Scientist: The target is a carrier domain-containing protein from Cyanobacteriota, possibly just one domain of it. Its site combines aromatic and leucine side chains with several acidic ones, and the binder is an 82-residue minibinder.

Target: MWQPLKNFVNSLTTYMALSPDMVARQRVNQWLRSRPCLTCDEWYRYHWTPPAVRRPLPKPLIDFTYQQLTDYSGLEIGRVKPSDHLVDDLSFPAVCWFDWSLTLCEDFYETFGLDISEHFDETQLFTCADLVNFLEQQLESRKDEEIREIGG

Starting design: MSHRIEKGAVLASKILIKLSKDPEDAKQNEEVIEILENSESDEEKYEAIRRLIALYDKIMVDVKNENIRKRLGAVLDKLKKQ

A model of the two together, with the target as the first chain:
């Protein structure tokens, strides 16, 4: 027994921990299927377009979030509610590739031109709404800063 | 050095530790992480990234998972452009 078998088992365990857990994806998607799968436009309208008492979230941000979370997690994002917990309900650490948070920062930069990696900490974001609101706050902060500098 | 580059390098080093079969390679990646997280010197950080790239080339010879190779390779390609 052993070093070759131990090395082989350790390698498999490591590869599994870095890759999406397909059993977990199947389980979470099965749980989600008690709900309708909304298109991106419906998802925006149903979940992210508040009553007139507050400013609506930008559609491009919701389009980005819908597409990218689908790609990272393999989950049917149209069934996800803003209140769903990324860890406890959606099992993001198990269903996503190991690099999803880095990839999000890179994709966000490519799409919106803003580097959020200094302030992005996925351990401080609990629900899908927390993630969406964080991203919106980043966009809002740059917009406010650009307005002040144009005034100079 | 941008925070995206630092974050990518730290992630890559952590993954390479998990993939390392030689304890010395894991130790050198731990030193890379220490420098990237604690140094105030961009020159030290760029030297740490060069060390990381060399460790990547050595460790990944035995890694056969195509998706891990693709994703980690993409991170390293961006680091090599620095």
């Amino acid at each position: 027994m052993w070093q070759p078998l131990k090395n082989f088992v350790n390698s498999l365990t490591t590869y599994m921990a870095l890759s999406p857990d397909m059993v977990a994806r199947q389980r979470v998607n099965q749980w989600l299927r008690s709900r309708p799968c909304l298109t991106c436009d419906e998802w925006y309208r149903y979940h992210w377009t508040p009553p007139a008492v507050r400013r609506p979230l930008p559609k491009p941000l919701i389009d980005f979030t819908y597409q990218q979370l689908t790609d990272y997690s393999g989950l049917e994002i149209g069934r996800v509610k803003p209140s769903d917990h990324l860890v406890d309900d959606l099992s993001f650490p198990a269903v996503c590739w190991f690099d999803w948070s880095l990839t999000l920062c890179e994709d966000f930069y490519e799409t919106f031109g803003l580097d959020i990696s200094e302030h992005f900490d996925e351990t401080q974001l609990f629900t899908c709404a927390d993630l969406v609101n964080f991203l919106e706050q980043q966009l809002e902060s740059r917009k406010d800063e650009e307005i002040r500098e144009i005034g100079g | 050095m941008s925070h995206r580059i630092e974050k990518g390098a730290v992630l890559a080093s952590k993954i390479l530790i998990k993939l390392s079969k030689d304890p010395e390679d894991a130790k050198q990646n731990e030193e890379v992480i220490e420098i990237l997280e604690n140094s105030e010197s961009d020159e030290e950080k760029y030297e740490a990234i060069r060390r990381l790239i060399a460790l990547y080339d050595k460790i990944m010879v035995d890694v056969k998972n195509e998706n891990i190779r693709k994703r980690l390779g993409a991170v390293l390609d961006k680091l090599k452009k620095q």

Colleague: Every structure and outcome here is a prediction, with no measured affinity behind it. The binder meets the target through helix 1, helix 4 and the loop leading into helix 4.

Scientist: A74K replaces a helix 4 alanine that has no steady target contact. Is that an improvement?

Colleague: Yes, a predicted improvement, and it becomes the working design. Lys74 has no lasting contact either, though packing shifts along helix 1. Positive charge may suit this acidic target, but the contacts don't establish why.

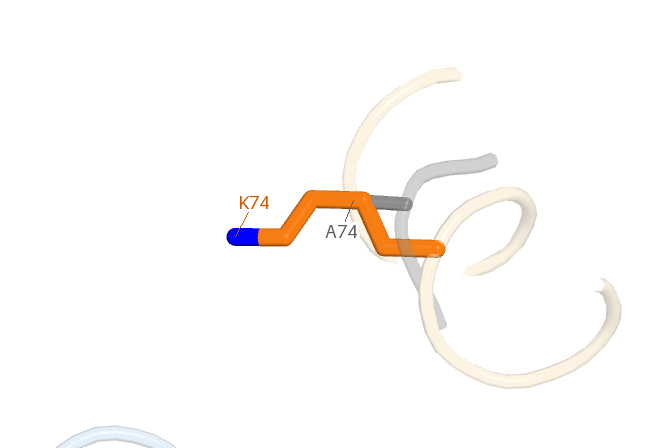
A74K, with the old side chain gray and the new one orange; target residues, blue in close-ups, are too distant to appear. In every panel, a dashed line is a polar contact in that particular model; the description keeps to bonds found in a majority of the models.

Scientist: Binder Ile15, in helix 1, touches target Leu18 and Phe98, while Ile68, in helix 4, touches target Tyr15 and Leu18. Would I15V with I68R disrupt binding?

Colleague: Yes, predicted binding is badly disrupted, and no reliable pose emerges. Shortening one hydrophobic side chain and charging the other probably spoils the packing, though their effects can't be separated.

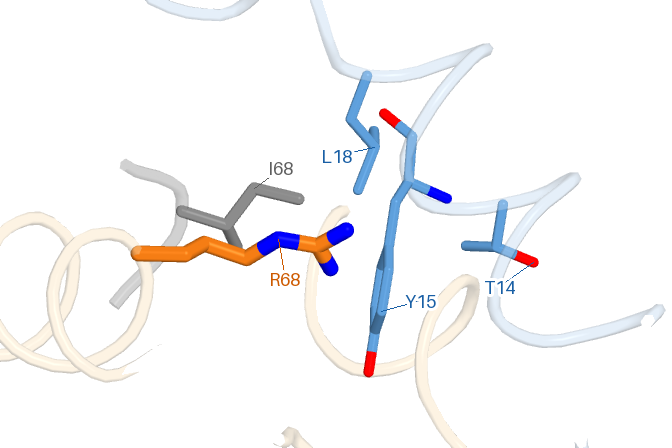
I68R, laid onto the earlier pose beside target Thr14, Tyr15 and Leu18.

Scientist: Arg71 in binder helix 4 lies against target Trp97 and Phe98 and forms a salt bridge with Asp99. Would R71P bind less well than the working design?

Colleague: Yes, far less well in the prediction, with no dependable placement. Proline removes the charge and may also distort the helix.

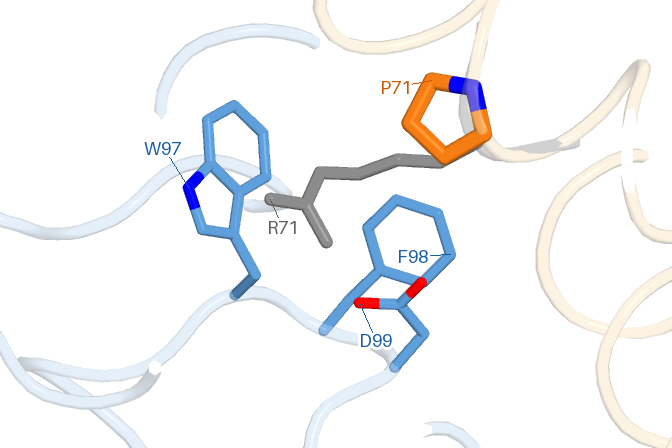
R71P, laid onto the earlier pose beside target Trp97, Phe98 and Asp99.

Scientist: In the binder's loop, Lys64 makes a backbone hydrogen bond to target Tyr15, which binder Asn65 also touches. I only have budget for improvements. Does K64V with N65M qualify?

Colleague: It doesn't; computed binding falls sharply and the pose is uncertain. Two hydrophobic replacements may alter the loop's shape.

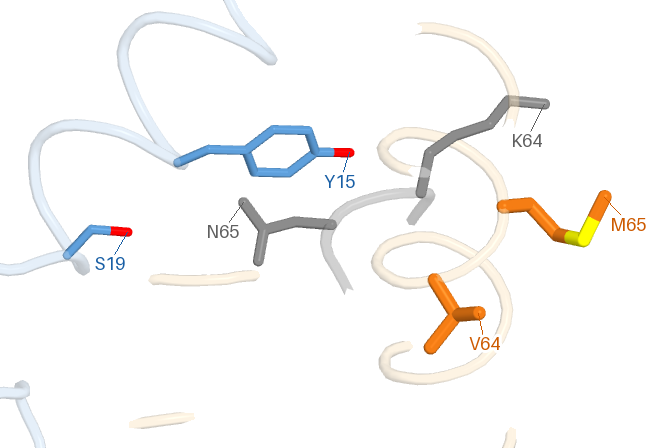
K64V and N65M, laid onto the earlier pose near target Tyr15 and Ser19.

Scientist: N65I changes that same asparagine, and K78R changes a helix 4 lysine paired with target Glu106. Together, do they weaken or strengthen the association?

Colleague: They are predicted to weaken it greatly, leaving no trustworthy pose. Arginine preserves the charge, so the loop edit is a plausible cause, but neither is isolated.

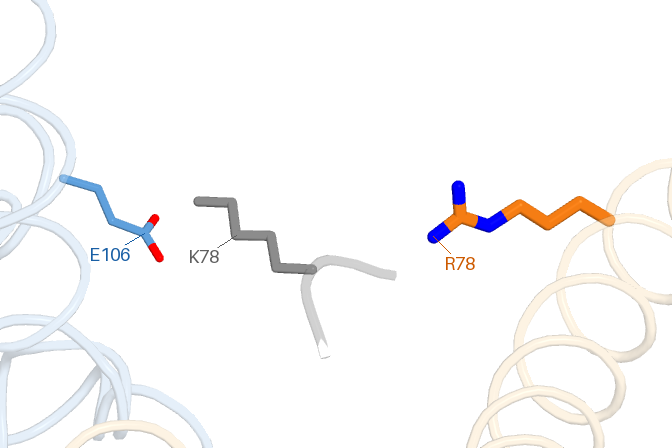
K78R, laid onto the earlier pose beside target Glu106.

Scientist: Explain what R4Y with K64M does. Arg4, in binder helix 1, forms a salt bridge with target Asp115 and touches Ser117; binder Lys64 has that backbone bond.

Colleague: The pair enhances modelled binding and is carried forward. Tyr4 rests against target Leu102, Glu106 and Ser117, while Met64 keeps the backbone bond. The ring's packing may outweigh the lost salt bridge, although either edit could contribute.

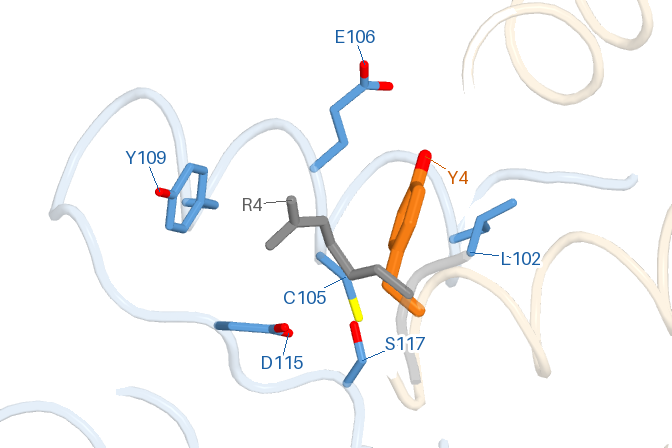
R4Y among target Leu102, Glu106, Asp115 and Ser117.

Scientist: Does N65H alone, at the loop position touching target Tyr15, represent an improvement?

Colleague: No, a large predicted regression, without a credible pose. Asparagine may support a loop shape that histidine cannot in this sequence.

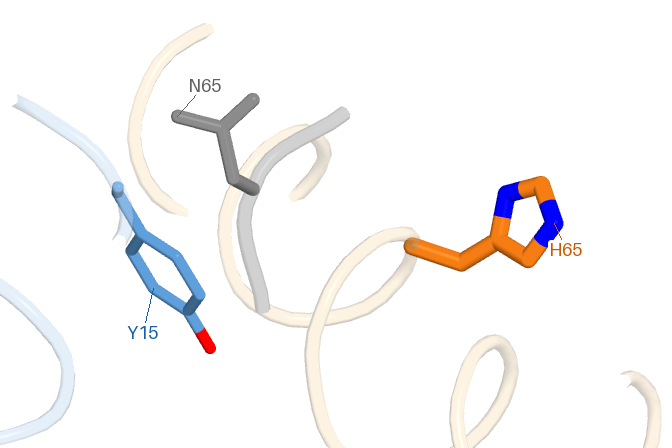
N65H, laid onto the earlier pose beside target Tyr15.

Scientist: Would H3N, Y4K, K7N and K74R together disrupt binding? In helix 1, His3 touches target Ser117 and Glu118, Tyr4 has its ring contacts, and Lys7 hydrogen-bonds to the target's Phe120 backbone. Binder Lys74 now pairs with target Glu106.

Colleague: Yes, severe disruption is expected, and the binder can't be placed reliably. Changing so much of helix 1 may remove several supports at once.

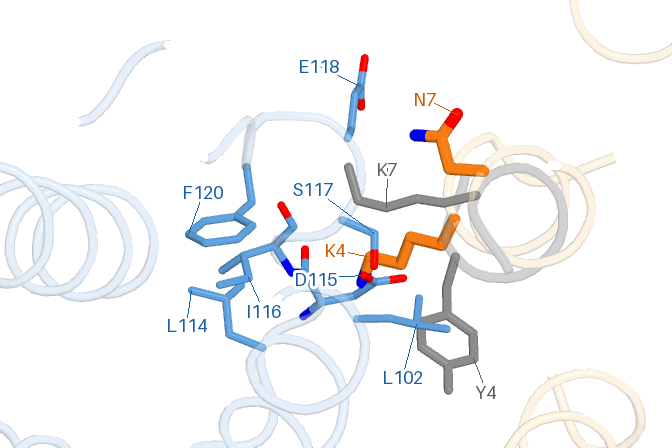
Y4K and K7N, laid onto the earlier pose near target Leu102, Ser117, Glu118 and Phe120.

Scientist: Y4R replaces the ring lying on target Leu102, Glu106 and Ser117, and N67E changes a helix 4 asparagine touching target Trp97. Would this variant bind less well?

Colleague: Yes, much less well, as modelled. Arg4 regains target Asp115 and Glu67 still touches Trp97, but the ring's packing on Leu102 and Glu106 goes, as does binder Lys74's salt bridge. Those losses may explain the drop.

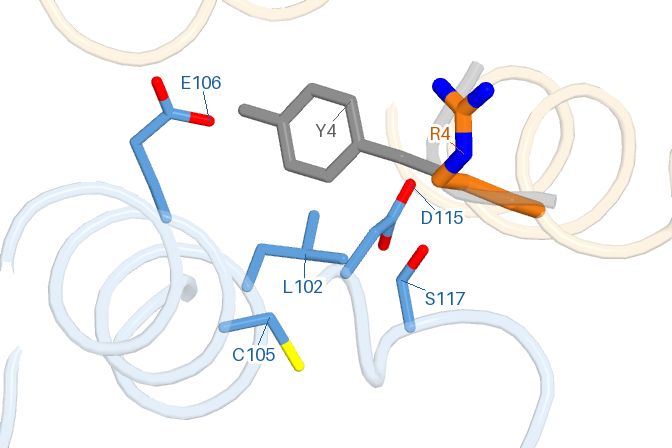
Y4R among target Leu102, Glu106, Asp115 and Ser117.

Scientist: N65H with N67E replaces the asparagines touching target Tyr15 and Trp97. Does that earn a place in my budget?

Colleague: It doesn't; predicted binding drops steeply and the pose is unresolved. N65H already fares badly alone, so this says little about Glu67.

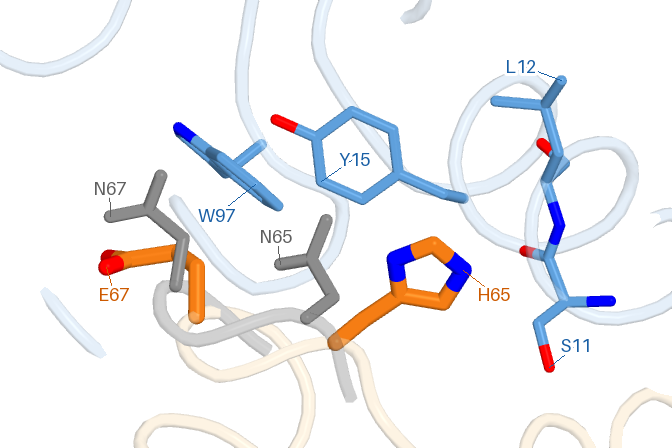
N65H and N67E near target Ser11, Leu12, Tyr15 and Trp97.

Scientist: Does Y4R with N65H, changing the contacts with target Leu102 and Tyr15, weaken or strengthen the association?

Colleague: It weakens the computed association greatly, again with no convincing pose. The histidine could be enough to account for that.

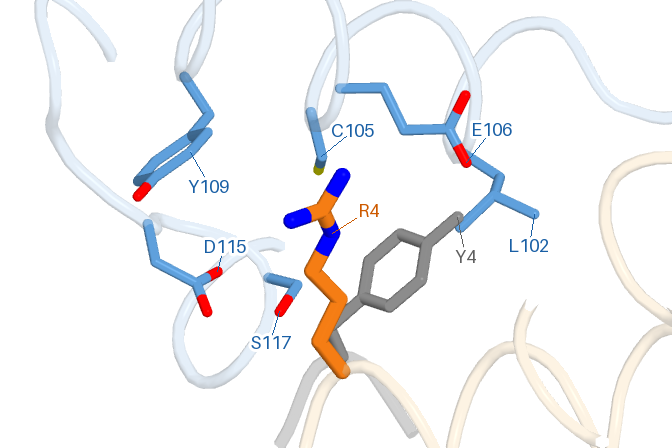
Y4R near target Leu102, Glu106, Tyr109 and Asp115.

Scientist: Explain what H3Y, M64K, N65H and N67E do together. Binder His3 touches target Ser117 and Glu118, the two loop residues meet target Tyr15, and binder Asn67 meets target Trp97.

Colleague: They enhance predicted binding, and all four enter the working design. Tyr3 makes a backbone hydrogen bond to target Glu118, the other three keep their partners, and binder Ile68 gains Trp97. Since N65H with N67E fares badly without them, Tyr3, Lys64 or both apparently change what is tolerated. Perhaps Lys64 offsets the nearby charge of Glu67.

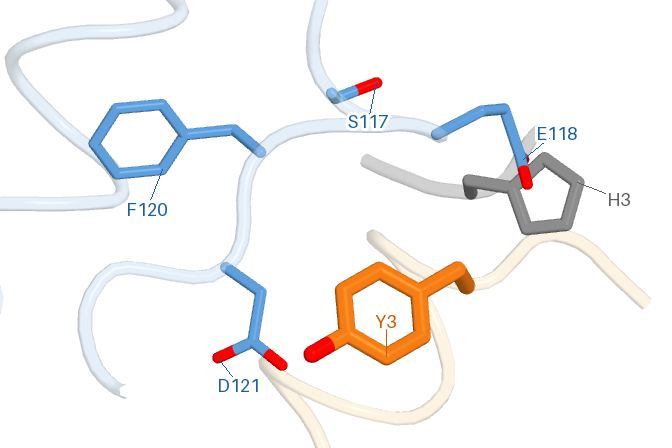
H3Y beside target Ser117, Glu118, Phe120 and Asp121.

Scientist: Binder Tyr4 now touches target Leu102 and Ser117, while Leu76 in helix 4 has no persistent target contact. Is Y4R with L76I an improvement?

Colleague: No; modelled binding is about the same, so the working design stays. Arg4 touches only Ser117, and Ile76 stays off the target. Either the ring matters less here or Ile76 compensates for its loss.

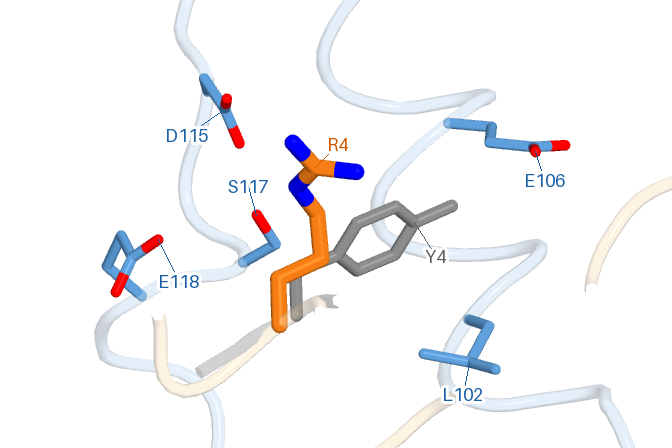
Y4R beside target Leu102, Asp115 and Ser117.

Scientist: Lys7 in binder helix 1 now hydrogen-bonds to target Ser101 and forms a salt bridge with Glu122. Would K7N disrupt binding?

Colleague: Yes, the predicted loss is large. Asn7 only grazes target Asp121, and binder Leu19 and Val63 lose target Tyr15, although His65 picks up target Ser11. Asparagine probably lacks both the reach and the charge needed here.

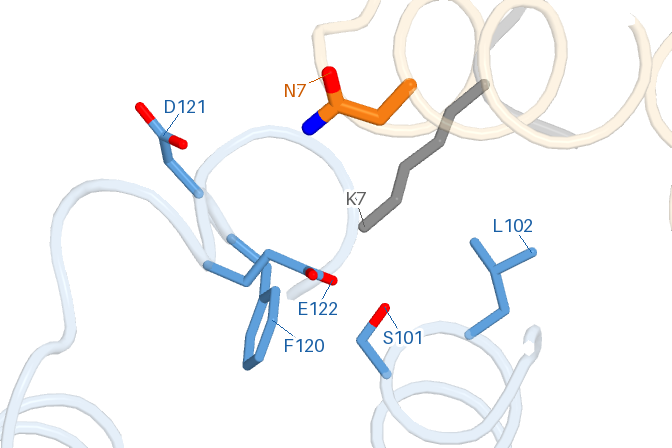
K7N near target Ser101, Asp121 and Glu122.

Scientist: Would R71M bind less well? That helix 4 arginine still lies on target Trp97 and Phe98 and pairs with Asp99.

Colleague: Yes, far less well by prediction, with no settled pose. Methionine suits helices, so backbone distortion is unlikely to explain both this and the proline result. Both remove arginine's charged tip, which suggests that it matters.

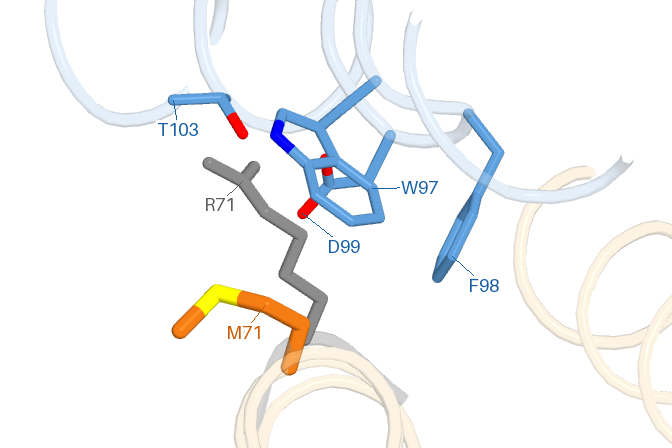
R71M, laid onto the earlier pose beside target Trp97, Phe98, Asp99 and Thr103.

Scientist: Binder Tyr3 has its backbone bond to target Glu118, and Leu76 still has no steady target partner. Does Y3H with L76I qualify for my budget?

Colleague: It qualifies; computed binding goes up, and both edits are kept. His3 retains the backbone bond, Ile76 makes no stable target contact, and binder Leu11 gains target Asp99. These contacts don't reveal which edit helps.

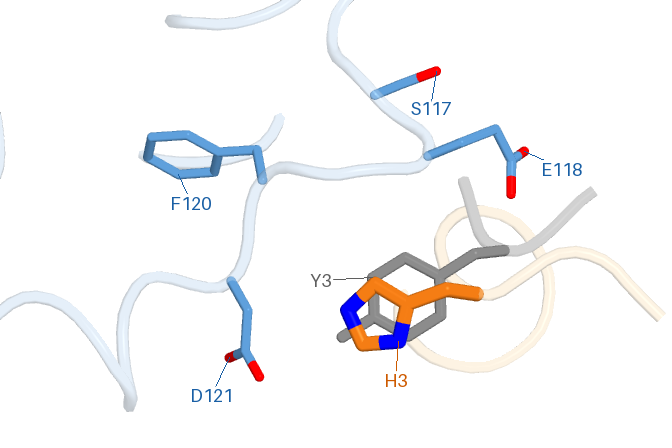
Y3H beside target Ser117, Glu118, Phe120 and Asp121.

Scientist: Which design ranks best overall?

Colleague: That one, with predicted binding far better than the start. It carries R4Y, N65H, N67E, A74K and L76I.

Final design: MSHYIEKGAVLASKILIKLSKDPEDAKQNEEVIEILENSESDEEKYEAIRRLIALYDKIMVDVKHEEIRKRLGKVIDKLKKQ

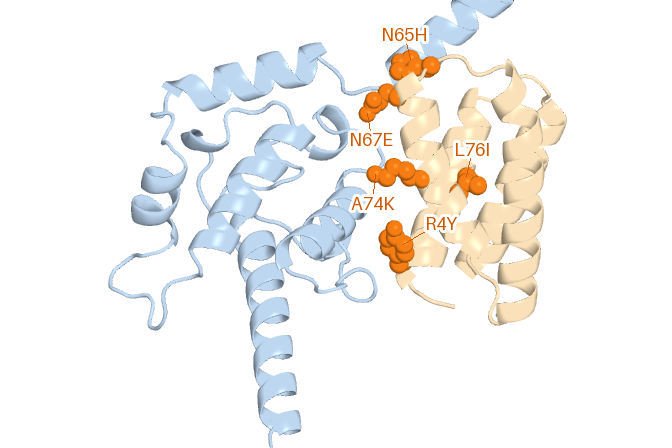
The final complex, with the target pale blue, the binder pale orange and side chains that differ from the start as orange spheres.

Scientist: So what does this target want from a binder?

Colleague: The predictions favor a hydrophobic centre, with binder Leu11, Ile15, Leu19, Val63 and Ile68 covering target Tyr15, Leu18, Trp97 and Phe98. Around it they favor long, positive side chains: binder Arg71 for target Asp99, Lys7 for Glu122, and Lys74 and Lys78 for Glu106. Single edits support Arg71, Lys7 and Lys74 most directly.

Tyrosine at binder position 4 offers packing against target Leu102, though arginine is tolerated in one setting. Position 3 bonds through the backbone with either histidine or tyrosine. The loop facing target Tyr15 depends on context: binder His65 and Glu67 fare well only in variants that also have Lys64, so the predictions favor keeping those three together. They argue against removing the positive charge at 7 or 71 and, less certainly, against shrinking or charging the hydrophobic centre or putting a hydrophobic side chain at 65.